# Mutating a nanobody against a dinitrogenase cofactor biosynthesis domain protein

The target is the dinitrogenase iron-molybdenum cofactor biosynthesis domain-containing protein of Methylotuvimicrobium alcaliphilum.

Target sequence: MTMKIAVASQNRKEVTGHTGRCRKFWIYRVEHESVTGKEILELTKEQSFHETSRLEPTPLDDINVLICGGIGDGLARRLAEKNIKVLVTKMIEPDLAIEAFLKGTLKTEPIEHHEHKH

Starting nanobody, numbered sequentially: QVQLVEYGGGSVQAGGYLRLSCVASGSISNIYYMGWYRQAPGKERELVASIYFDIITNYADSVKGRFTISRDNAKNTVYLQMNSLKPEDTAVYYCAAKKLDGDGIIYWGQGTQVTVSS

All structures and binding effects here are computed rather than measured, so they may be mistaken.

Variant 1. The starting design, our first reference, receives Y52L and D103H. In CDR2, Y52 rests against target M3 and F101; in CDR3, D103 grazes target G104 and T105. The predicted effect on binding is strongly negative. No reliable pose emerges, perhaps because leucine cannot replace the ring's broad packing surface, though D103H may contribute.

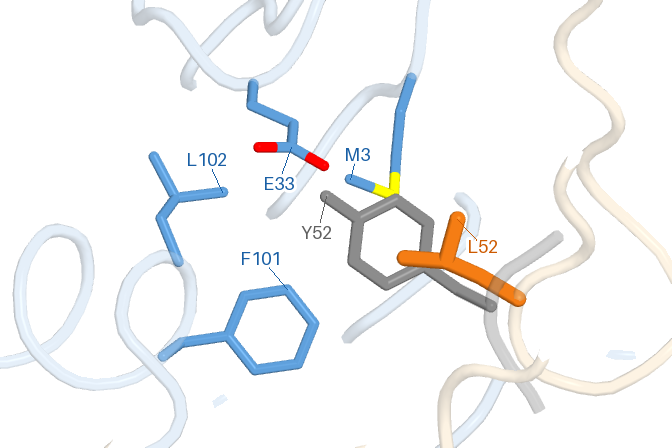
Y52L beside target M3, F101 and L102, with the old side chain gray, the new one orange and target residues blue. The close-ups each come from a single predicted structure, whose polar contacts are dashed; the text follows the consensus of the predictions, so the two can differ.

Variant 2. K98R and D101S alter CDR3. K98 forms a salt bridge with target E33 and hydrogen-bonds to the target L102 backbone, while D101 bonds to target K107 and T108. This variant shows essentially unchanged predicted binding, so the reference stays. R98 keeps the L102 bond, but the salt bridge and binder Y37's bond to E33 disappear. New contacts may compensate: S101 bonds to the target L106 backbone, and binder L100 reaches target L87, F101 and T105.

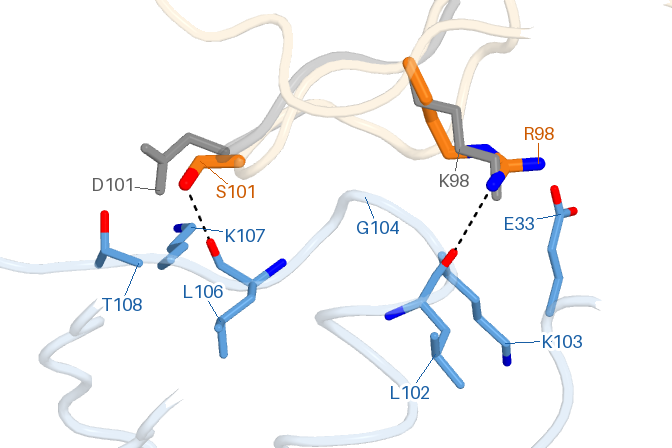
K98R and D101S with target E33, L102, L106, K107 and T108.

Variant 3. Y52K and I56N replace CDR2 residues that both touch target M3, with Y52 also meeting target F101 and I56 target N64. The prediction flags a possible large affinity loss. The binder cannot be placed confidently, plausibly because charged and polar groups suit this greasy patch poorly.

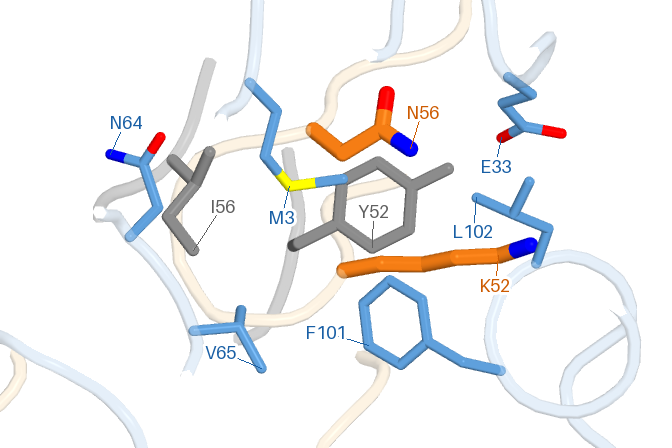
Y52K and I56N near target M3, N64 and F101.

Variant 4. I56L reshapes the side chain lying against target M3 and N64, while G102A replaces a CDR3 glycine bonded, backbone to backbone, to target G104. The modelled effect on binding is negative. L56 now meets target M1 and M3, and A102 loses the bond. A new salt bridge from binder D103 to target K107 apparently cannot compensate.

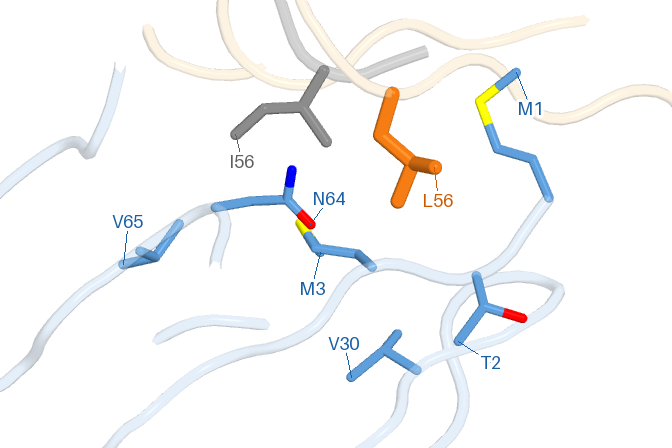
I56L among target M1, M3 and N64.

Variant 5. I56Q, N58W, K98I and D103T come together. I56 contacts target M3 and N64, K98 holds target E33 and L102, and N58 and D103 only brush the target. The variant shows poorer predicted binding. Q56 bonds to the target M1 backbone, W58 meets target H32, and I98 meets target G104. However, target E33 loses its bonds to binder positions 33, 37 and 98, which may outweigh those gains.

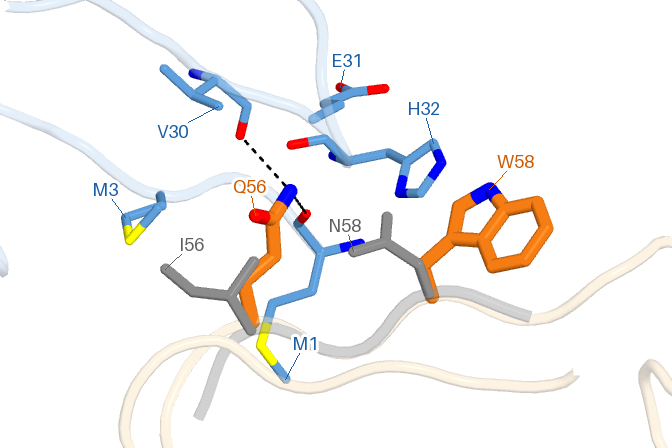
I56Q and N58W near target M1, M3 and H32, with the old binder superimposed on the new pose.

Variant 6. Y32P and D101M change two hydrogen-bonding residues. In CDR1, Y32 lies against target F101 and G104 and bonds to their backbones; D101 engages target K107 and T108. A possible large drop in affinity is predicted. There is no dependable pose to inspect, but neither replacement offers the original polar group, and proline may also distort CDR1.

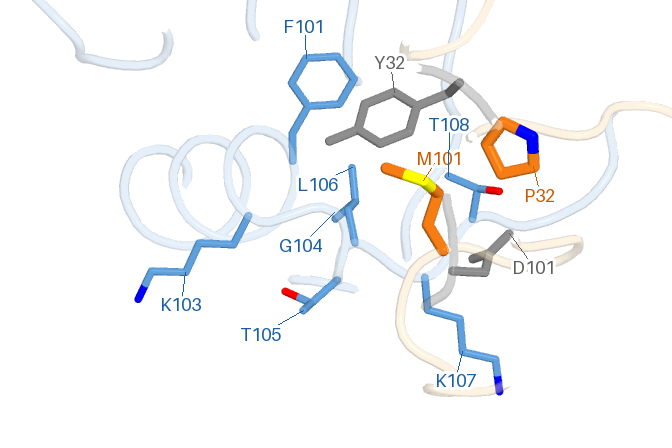
Y32P and D101M with target F101, G104, K107 and T108.

Variant 7. N58L changes a CDR2 residue that skims target M1, M3 and V30, and K99N a CDR3 residue that skims target G104. The predicted effect on binding is positive, and this becomes the reference. L58 settles against target M1, T2 and M3, while N99 remains peripheral. Added hydrophobic packing is a likely explanation, although neither mutation is tested alone. The gain comes despite losing binder K98's salt bridge and some D101 hydrogen bonds.

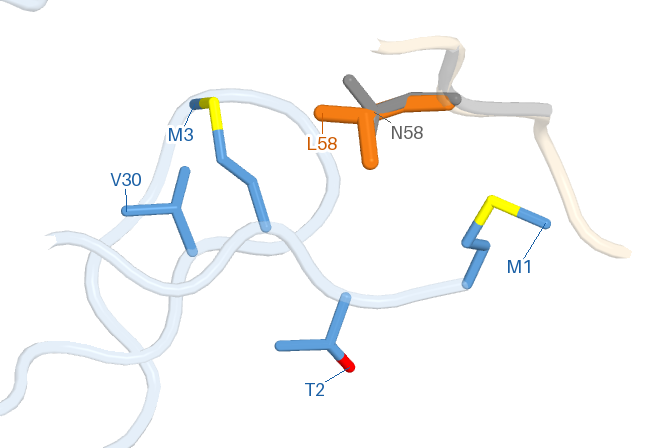
N58L beside target M1, T2, M3 and V30.

Variant 8. Y59F and G104V alter light contacts: binder Y59 with target H32, and binder G104 with target K103 through T105. The variant shows much poorer predicted binding. No convincing complex forms, which such faint contacts do not explain. CDR3 may need glycine's flexibility here.

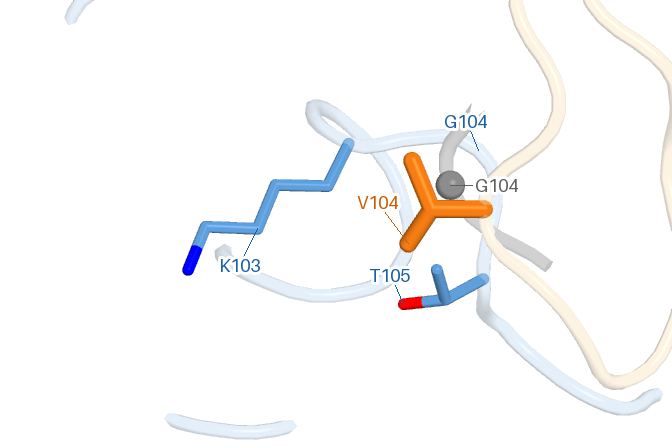
Binder G104V opposite target K103, G104 and T105.

Variant 9. Y52V and F53Y change neighbouring CDR2 rings. Y52 covers target M3 and F101, and F53 covers target K85, L87 and F101. The prediction flags a possible steep affinity loss. The pose is uncertain; valine may leave a gap, or the added hydroxyl may fit poorly among nonpolar groups.

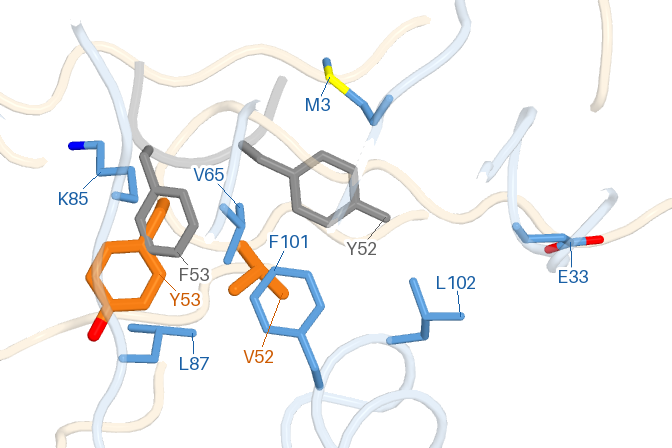
Y52V and F53Y near target M3, K85, L87 and F101.

Variant 10. Y52W and F53I replace the same rings around target F101. The computed effect on binding is negative. W52 keeps its predecessor's partners and adds target E33 and L102, but I53 retains only target K85, and binder L58 leaves target M3. A larger ring at 52 seemingly cannot offset the packing lost nearby.

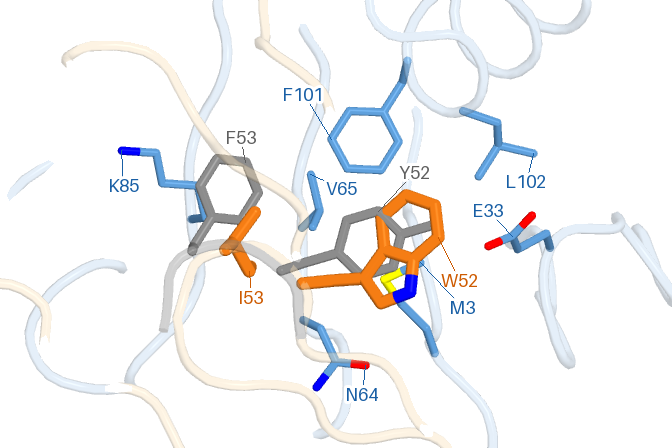
Y52W and F53I with target M3, E33, K85, F101 and L102.

Variant 11. D101N and I105T alter CDR3. In the reference, D101 has a backbone bond to target L106 and a salt bridge to target K107; I105 has no lasting contact. The variant shows better predicted binding and becomes the reference. N101 hydrogen-bonds along target G104, L106, K107 and T108, and binder K98 regains its salt bridge. A neutral amide may suit this exposed backbone better than a carboxylate, though binder T105 could help indirectly.

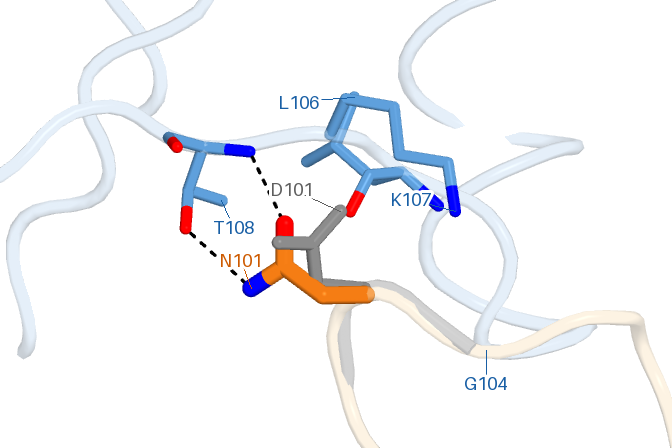
D101N alongside target G104, L106, K107 and T108.

Variant 12. The mutations are Y33R, Y59L, D103E and G104F. In CDR1, Y33 bonds to target E33; binder Y59 has no stable partner, and binder D103 and G104 graze the target around T105. A possible major loss of affinity is predicted. Without a trustworthy pose the cause is unclear, but losing the tyrosine's bond or crowding the glycine site could matter.

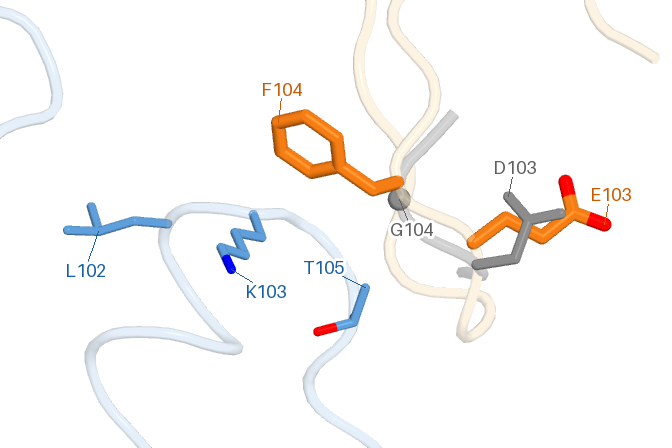
Binder D103E and G104F near target L102, K103 and T105.

Variant 13. Y59W changes a residue without a steady partner, while N101L replaces the amide bonded along the target's G104 to T108 loop. The predicted effect on binding is strongly negative. W59 reaches target M1, binder L58 loses target T2, and L101 merely brushes target L106 and K107. Even the backbone-mediated bonds vanish, suggesting that a polar side chain helps position this part of CDR3.

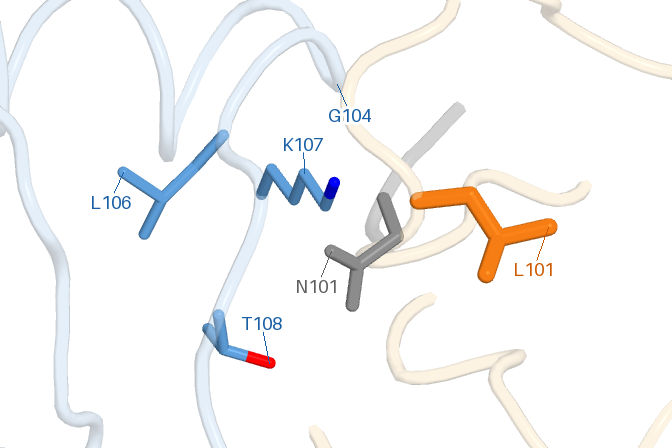
N101L with target G104, L106, K107 and T108.

Variant 14. L58P replaces the leucine against target M1, T2 and M3, and D103G a residue just reaching target T105. The variant shows poorer modelled binding. P58 touches target M1 and E31. Binder Y52, F53 and I55 gain contacts, but I56 loses target M3 and N64, and N101 its bond to target G104. Proline may be shifting how CDR2 sits.

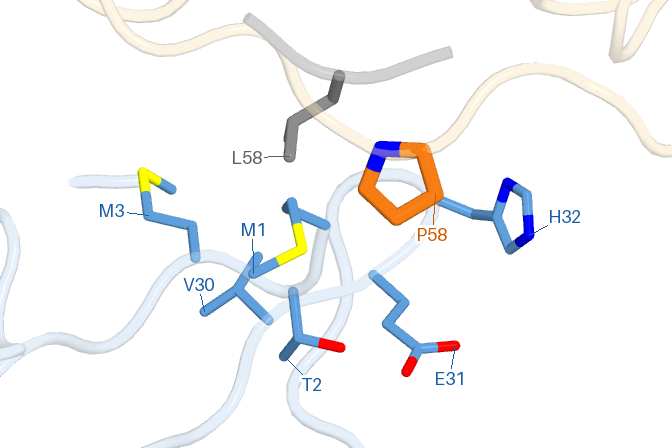
L58P near target M1, T2, M3 and E31.

Variant 15. M34N, D54G, I55T and K98R span all three CDRs. M34 and D54 lack steady contacts, I55 grazes target N83, and K98 engages target E33 and L102. The prediction flags a possible affinity gain, making this the reference. R98 gives up the salt bridge to lie against target K103 and bond to its backbone, while framework L47 gains target H32. N34, G54 and T55 make no lasting contacts but may alter loop shape. Since K98R also appears in neutral variant 2, it cannot take the credit alone.

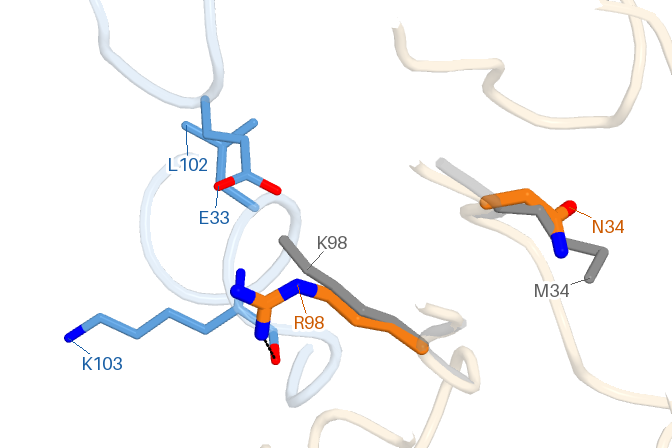
K98R and M34N, shown with target E33, L102 and K103.

Variant 16. Y32N, Y52S, Y59R and L100V all change contacting residues. Y32 bonds to the backbones of target F101, L102 and G104, Y52 covers target M3 and F101, Y59's backbone bonds to target H32, and L100 touches target T108. The expected effect on binding is strongly negative. No reliable pose remains, plausibly because too much aromatic packing disappears at once.

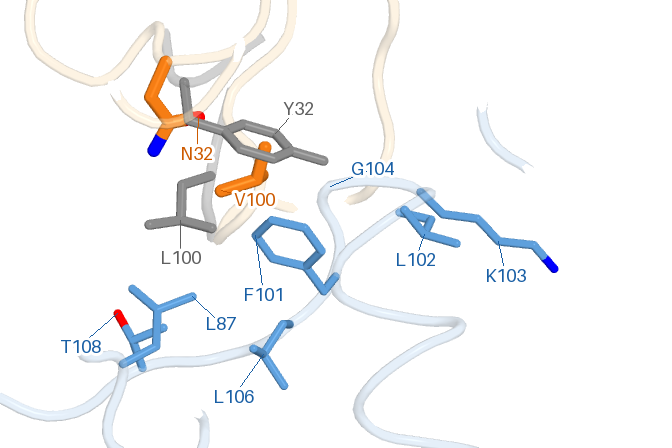
Y32N and L100V near target F101, G104 and T108, with the variant superimposed on the reference pose.

The best design is variant 15, with far better predicted binding than the start. It carries M34N, D54G, I55T, N58L, K98R, K99N, D101N and I105T.

Final sequence: QVQLVEYGGGSVQAGGYLRLSCVASGSISNIYYNGWYRQAPGKERELVASIYFGTITLYADSVKGRFTISRDNAKNTVYLQMNSLKPEDTAVYYCAARNLNGDGTIYWGQGTQVTVSS

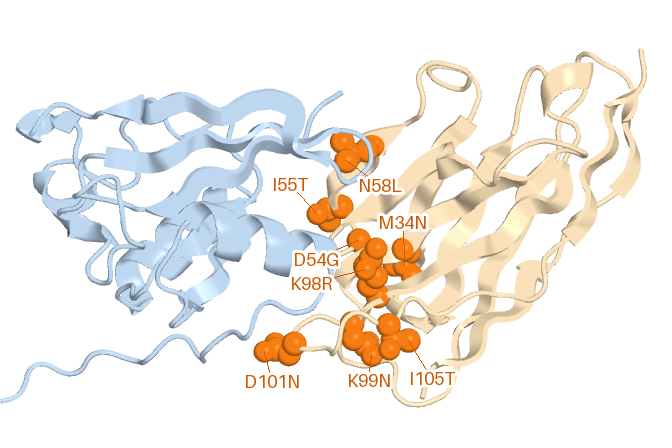
The final complex, with the target pale blue, the binder pale orange and mutated side chains as orange spheres.

What does this target want? Mutations always come in groups here, so preferences at single positions are inferences. The predictions favor aromatic binder residues Y32, Y52 and F53 around target F101, with aliphatic I56 and L58 against target M3. Along the target's G104 to T108 loop, they favor a small polar side chain at binder position 101, preferably asparagine, followed by glycine. Binder Y33 and Y37 supply hydrogen bonds to target E33, while position 98 suits a long basic side chain whose salt bridge appears dispensable.

The predictions disfavor removing the rings at binder positions 32, 33, 52 and 53, placing proline at 32 or 58, making 101 hydrophobic, or enlarging the binder's glycines at 102 and 104.